Side-chain swaps in a nanobody against dihydrofolate reductase

Target, dihydrofolate reductase from a Bacteroidota bacterium: MGKIILNLAISLDGFMADEAGGVDWLNDFLRPDEDYGMKDFFTQCGTAIMGSKTYEQTLSFNYWYGDMEGVVFTSKELPPLEGRTIHFVDGDPATIVKGLRKKHKDSWLVGGASLIAQFVNNHLLDELIVTVVPRLIGKGIGLCPDINEIQKLRLMENKRFDDGVVQLKYSIDH

Starting nanobody, numbered sequentially along the chain: QVQLVESGGGLVQVGGSLRLSCVVSGSSSLLYLMGWYRQAPGKRREMVADIIGFFPANYAGSVKGRFTISRDNAKKTSYLQMNNVKPEDTGVYYCRLPDRGDYWGQGTQVTVSS

Backbone model:
């Protein structure tokens, strides 16, 4: 059965981005010889799940997530991307996730922060992969700022890299 | 001011190779999201390759397996390695930084001859 996976990078002090939404603190880690497992992860996943703001950014850049299908949670009428299978949904995330779990491949919860909080708060997220970058940025957009209760994680894997990056993989108990 | 300057274009024989460069000036965070586009005479500008953050590069189907996008953040330079070129690869090649202003270079001509 397909899993719902959150996979993102954070600063050591817990931020996904600076206050302006920027990620300049990642620049030293954009290396040609190390992708922190992202190529394999794109092969593992068949669906990219996102909110409307994240999709609108995708439109503005004309970018897409490899060969994945899209699920976009929105009440807006948004244009499709040519050559991509994208489902625009305005329903209960739990119902949508039930269908995604029947798929062979996993689904990637891309973002944004509001949708991440909804998935966490409704116990829809199965795994969390966090790539911790050895930087302190002091302020910014935190990981899961609007969760409504403490949730238990179980460590599945950890990996350190020679540049000081540490990647942690957790399962989430429901 | 952000500026993008392409170079490395020219005449190349069918089956040959060419490496394009795009040097970026005016910003410290420029290579997180970038792409290469091309425009053949009489055709619309089309995506050739792009890269974002740690994500695998995307390629147009017509160039997949033959072209490689890369970047060197220390030099603020993106590269497009073009191998096994075909006549349909002829066109003007542009680099693009879509983030925070949607910047384009002036273009460099690639002409593939038999």

All structures and effects on binding here are computed rather than measured, reflecting how a structure prediction model judges the interface.

1. What does I52→Y do in the binder's CDR2 loop, where isoleucine rests against target Y63? Prediction: The swap is expected to help, and this design becomes the template, the running best on which the next step builds. Tyrosine keeps the contact, perhaps pairing ring with ring. Binder F54 also reaches target M38, and binder R96 gains a hydrogen bond to the backbone of target F61.

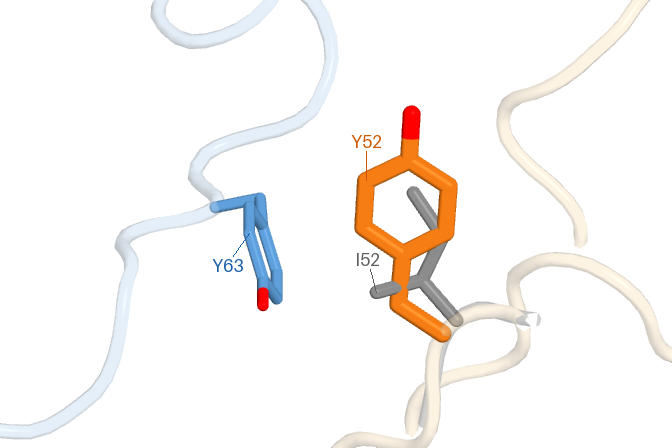
I52→Y beside target Y63, with the old side chain gray, the new one orange and the target blue. Each close-up shows one of several predicted models, with close polar atoms joined by dashes; only those that persist from model to model count as bonds in the text.

2. How does F55→V fare, given that the binder's phenylalanine sits among target M38, F42, Y63, Y65 and W108? Prediction: It scores far below the template. The binder cannot be placed reliably, so its new contacts are unknown. A short side chain that branches next to the backbone may fit this largely aromatic pocket poorly.

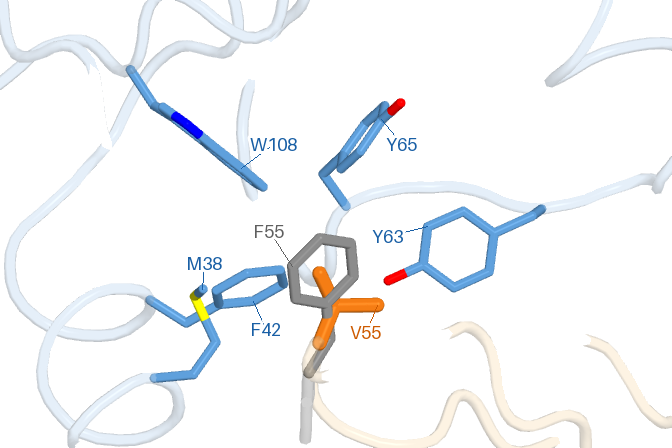
F55→V with target M38, F42, Y63, Y65 and W108.

3. In CDR1, binder Y32 lies against target V23 and L30. What follows from Y32→M? Prediction: The calculation favors it, and M32 joins the template. Methionine touches the same two residues, and its flexible, nonpolar chain may suit their aliphatic surface better than tyrosine does.

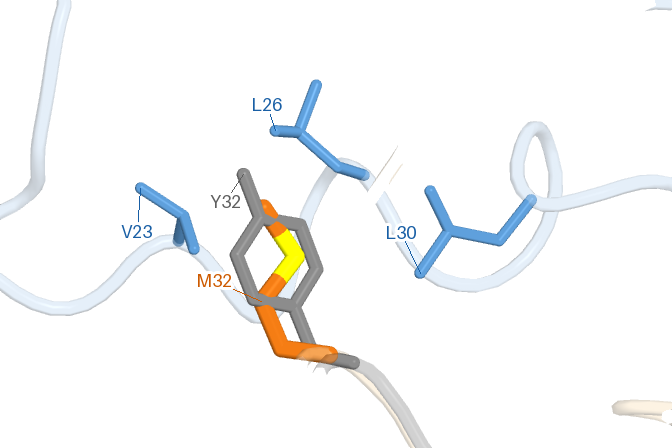
Y32→M with target V23, L26 and L30.

4. Binder F54 touches target L26, F29, L30, Y36 and M38, while R96 in CDR3 hydrogen-bonds to the backbone of target S60 and F61. What about F54→M/R96→G? Prediction: The pair is predicted to weaken binding greatly. No dependable pose emerges. Losing the ring, the arginine's hydrogen bonds or both could be responsible.

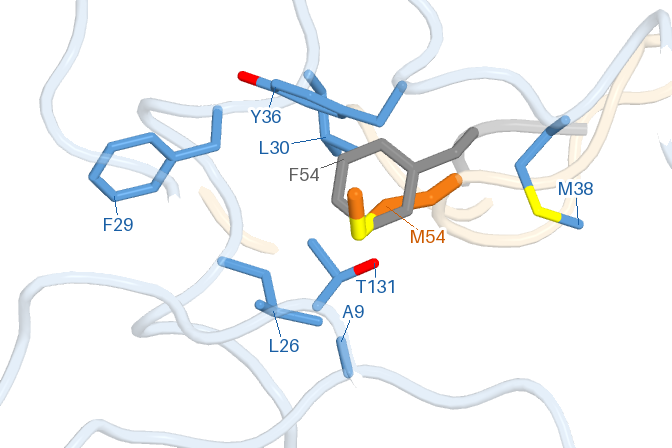
F54→M with target A9, L26, F29, L30, Y36, M38 and T131.

5. What happens with G53→F/F55→W, where binder G53 grazes target L30 and binder F55 occupies the aromatic pocket? Prediction: The calculation strongly disfavors it. Tryptophan keeps all five pocket partners, and binder F53 takes over target L26 from binder F54. Binder Y52 gains target F61, but binder D50 loses target Y63. The combined bulk may crowd the loop.

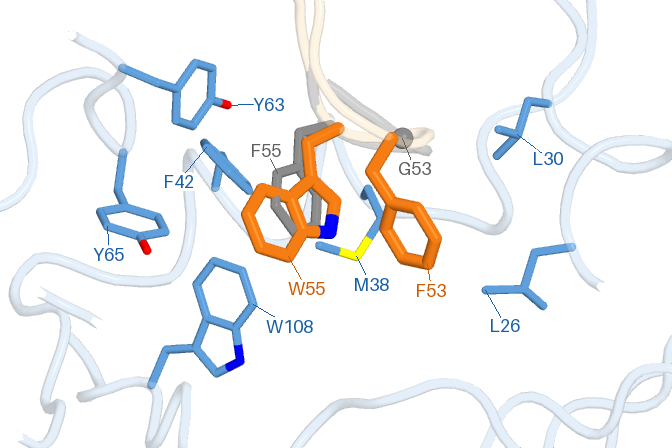
G53→F/F55→W with target L26, L30, M38, F42, Y63, Y65 and W108.

6. How does F55→I compare, replacing the same ring among its five target neighbors? Prediction: It is far inferior by the score. Isoleucine retains target F42, Y65 and W108 but loses M38 and Y63. Contacts shift elsewhere too: binder Y37 loses its hydrogen bond to target N62, while binder K64 gains a salt bridge to target D67. As with valine, branching near the backbone may be the wrong shape.

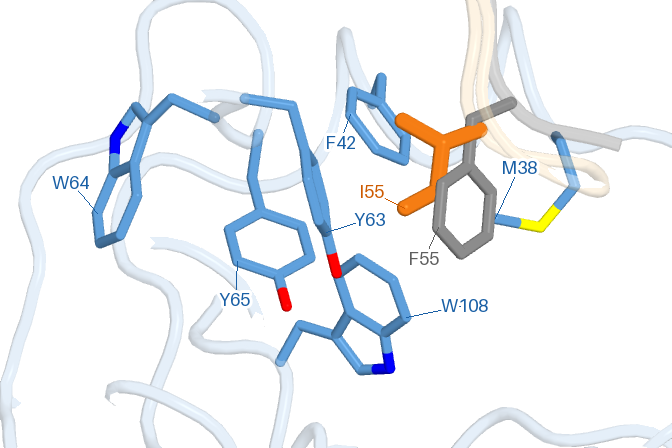
F55→I with target M38, F42, Y63, W64, Y65 and W108.

7. Binder N58, in CDR2, hydrogen-bonds to the backbone of target W64. What is the effect of N58→I? Prediction: It is expected to hurt badly. Isoleucine leans on target Y63, but its side chain cannot hydrogen-bond. Binder M32, D50 and R96 each lose a contact as well, suggesting that the asparagine helps position the wider interface.

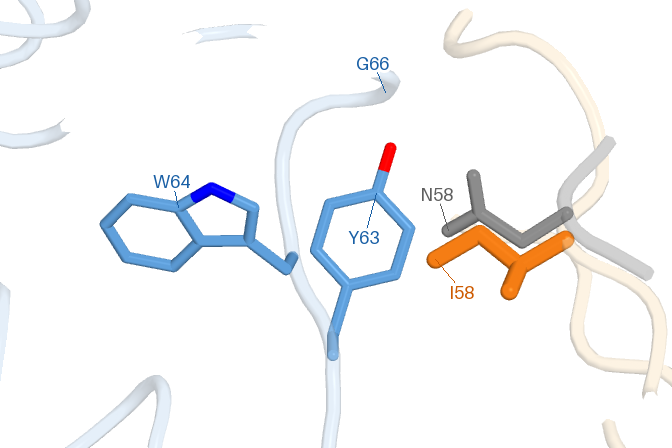
N58→I with target Y63, W64 and G66.

8. What if Y52→H changes the binder ring that meets target Y63? Prediction: This design scores below the template. Histidine still meets that residue, and binder M32 adds target L26. The smaller, more polar ring probably offers a poorer packing surface.

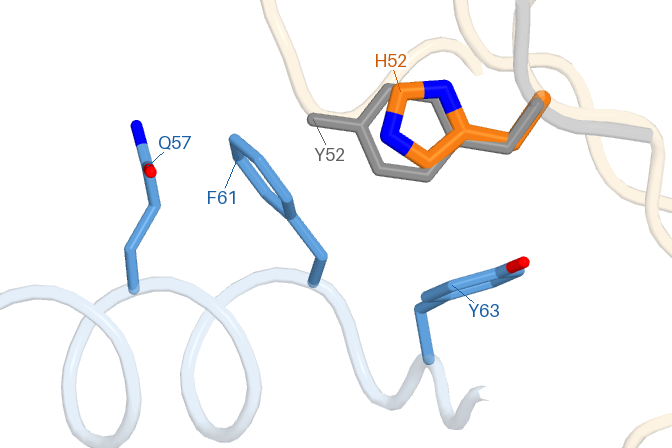
Y52→H with target Q57, F61 and Y63.

9. What does F54→D do where the binder's ring nestles among target L26, F29, L30, Y36 and M38? Prediction: Binding is predicted to weaken sharply. The model finds no trustworthy placement for the binder. Burying a negative charge in this hydrophobic pocket is likely to be costly.

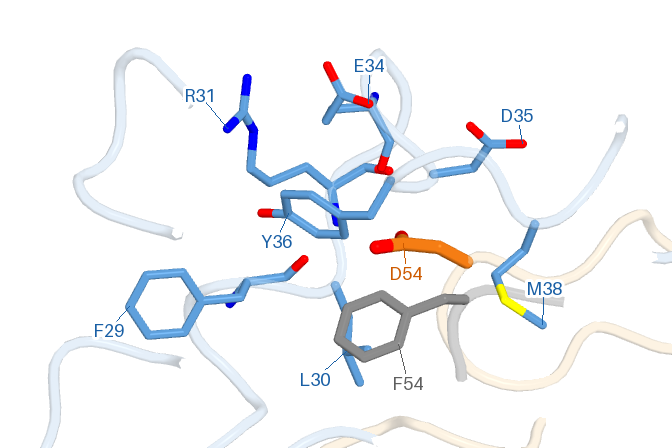
F54→D laid onto the earlier design's pose, with target F29, L30, R31, E34, D35, Y36 and M38.

10. How does Y52→S fare at the binder's contact with target Y63? Prediction: It falls far below the template by the score. Serine still touches that ring, but the hydrogen bond from binder Y37 to target N62 disappears. Taken with isoleucine and histidine, this suggests that position 52 benefits from a broad aromatic face.

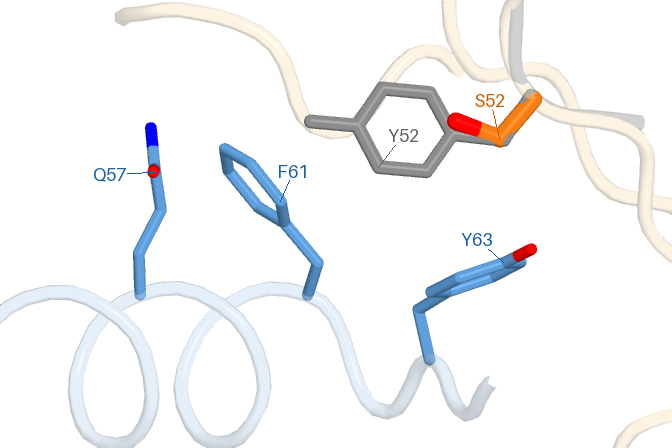
Y52→S with target Q57, F61 and Y63.

11. Binder L33 in CDR1 touches target F61 and Y63, and binder D50 in CDR2 touches the latter. What comes of L33→M/D50→Y? Prediction: The pair is heavily disfavored by the calculation. The new tyrosine reaches both target rings, while methionine keeps only F61. Binder R96 loses its hydrogen bond to target F61. Crowding is plausible, though neither swap can be blamed alone.

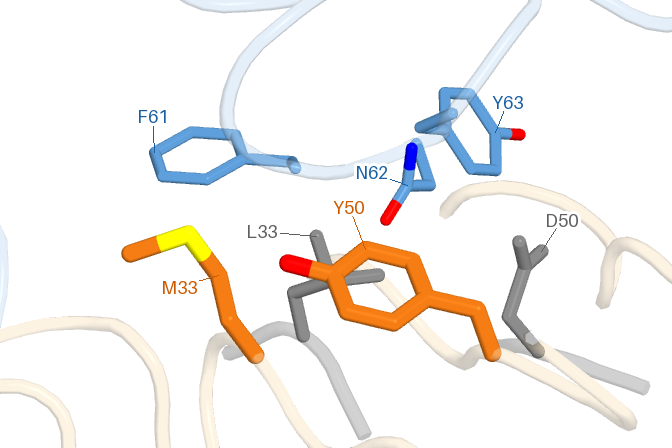
L33→M/D50→Y with target F61, N62 and Y63.

12. What about M32→W/F55→W, with binder M32 against target V23 and L30 and binder F55 in its aromatic pocket? Prediction: Together they are expected to hurt greatly. Both tryptophans keep the old partners, and binder W32 adds target L26. However, binder F54 loses target M38, and binder R96 loses its bond to target S60. Both designs with W55 fare poorly, hinting at limited room, but neither isolates that swap.

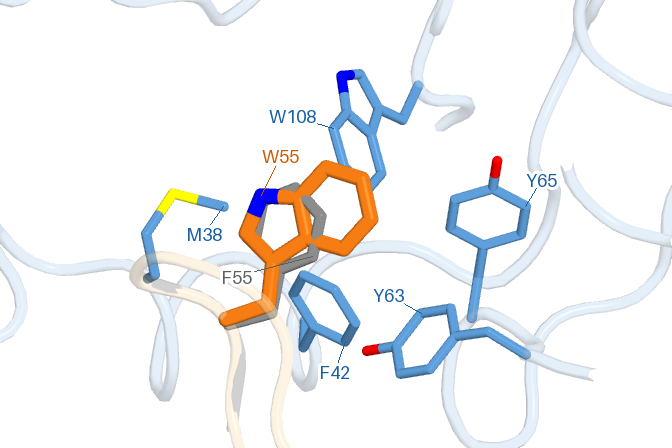
F55→W with target M38, F42, Y63, Y65 and W108.

13. Binder F54 sits among target L26, F29, L30, Y36 and M38, and D99 in CDR3 touches target F61. How does F54→W/D99→M fare? Prediction: It is predicted to strengthen binding, and both swaps enter the template. Tryptophan keeps those five partners and adds target A9, D35 and T131, probably filling the pocket more fully. Methionine offers target F61 a nonpolar neighbor in place of a charge, and binder M32 gains target L26. Either swap could contribute.

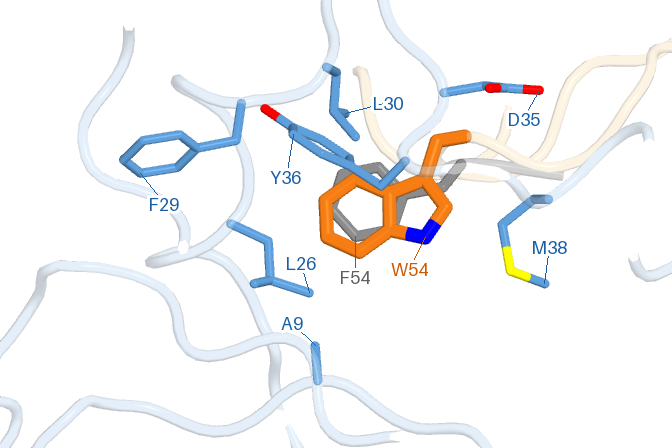
F54→W with target A9, L26, F29, L30, D35, Y36 and M38.

14. Binder L31 in CDR1 only brushes target L30, while R100 in CDR3 forms a salt bridge with target D18. What does L31→G/R100→D do? Prediction: It scores about level with the template, which is kept. The salt bridge goes, and the new aspartate lies near the like charge of target D24. Binder S29 replaces binder S28 in hydrogen-bonding to target N27. The bridge may matter little, or the CDR1 adjustment may offset its loss.

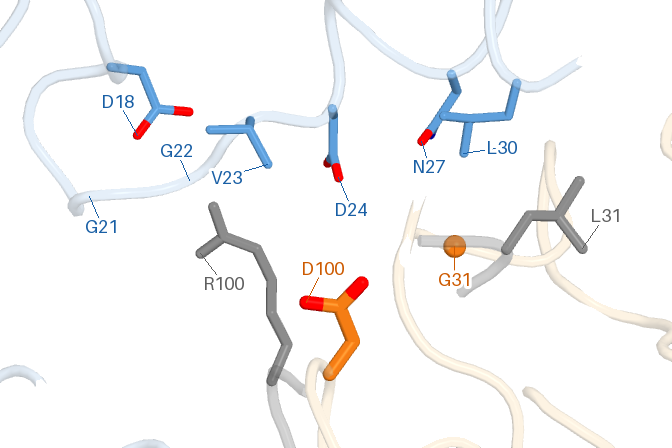
L31→G/R100→D with target D18, G21, G22, V23, D24, N27 and L30.

15. What results from L31→G/F55→N, with binder L31 skimming target L30 and binder F55 now touching target M38, F42, Y65 and W108? Prediction: Expected binding is essentially unchanged, and the template stays. Asparagine touches target F42 and hydrogen-bonds to target Y63, while binder N58 gains a bond to the backbone of target G66. CDR1 adjusts as in step 14, and binder W54 loses target F29. New polar contacts may compensate for lost packing, so a ring at 55 appears dispensable in this setting.

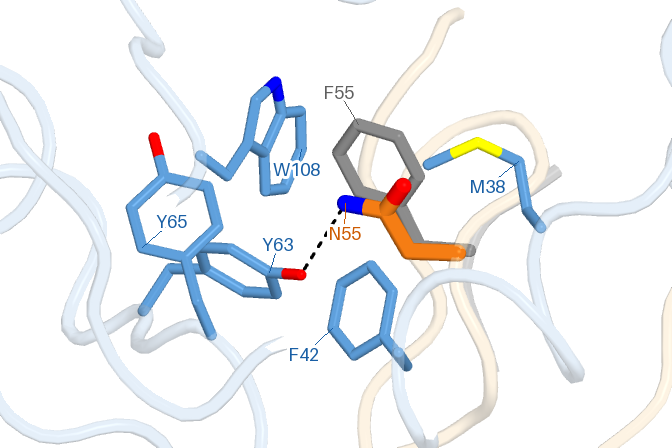
F55→N with target M38, F42, Y63, Y65 and W108.

16. What is the effect of M99→S, where the binder's methionine lies against target F61? Prediction: The design is inferior by the score. Serine hardly reaches the ring, and binder M32 loses target L26. A longer, nonpolar side chain seems to cover this spot better.

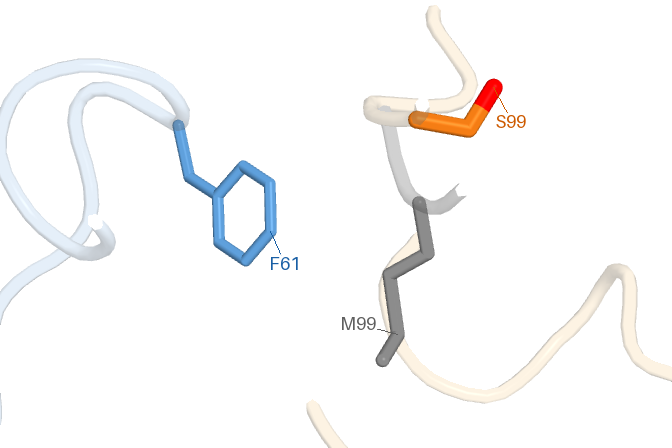
M99→S with target F61.

17. Binder L33 contacts target F61 and Y63, and binder R96 bonds to the backbone of target S60 and F61. How does L33→F/R96→K compare? Prediction: It scores far below the template. Lysine makes neither hydrogen bond, and phenylalanine keeps only target F61, which gains binder Y52 as a neighbor but loses binder M99. The missing bonds, the added bulk or both may explain the drop.

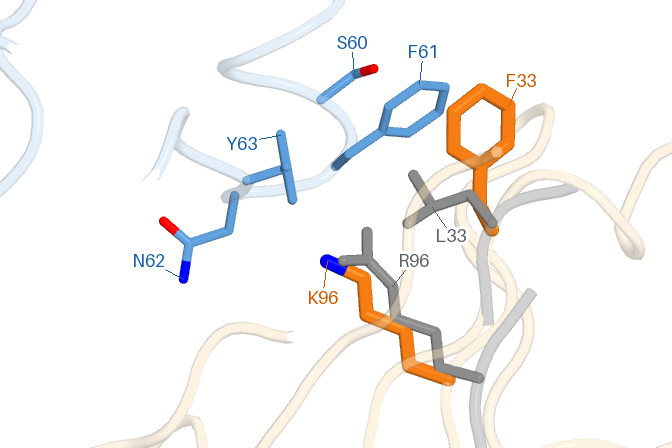
L33→F/R96→K with target S60, F61, N62 and Y63.

The best design comes from step 13, carries Y32→M/I52→Y/F54→W/D99→M, and scores far above the start with a confidently modelled interface.

Its sequence: QVQLVESGGGLVQVGGSLRLSCVVSGSSSLLMLMGWYRQAPGKRREMVADIYGWFPANYAGSVKGRFTISRDNAKKTSYLQMNNVKPEDTGVYYCRLPMRGDYWGQGTQVTVSS

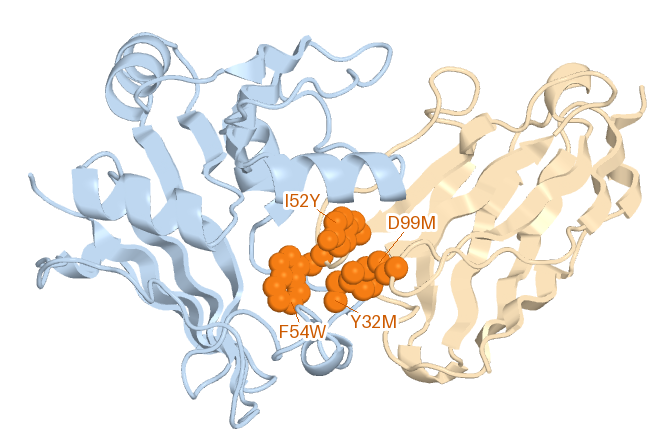
The final complex, with the target pale blue, the binder pale orange and side chains that differ from the start as orange spheres.

The predictions favor a binder whose CDR2 fills two neighboring target pockets. Binder position 54 suits a large aromatic, with tryptophan in the best design. Position 55 suits phenylalanine, although asparagine is tolerated alongside G31 and W54. Around these, the calculation prefers tyrosine at 52 against target Y63, methionine at 32 against target V23, L26 and L30, and methionine at 99 against target F61. The best design also keeps the hydrogen bonds from binder N58 and R96 to the target backbone.

The predictions argue against aspartate at binder position 54, valine or isoleucine at 55, smaller polar residues at 52, and isoleucine at 58. Added bulk at 32, 33, 50, 53 or 55 and replacement of R96 are disfavored too, though only paired swaps support those warnings.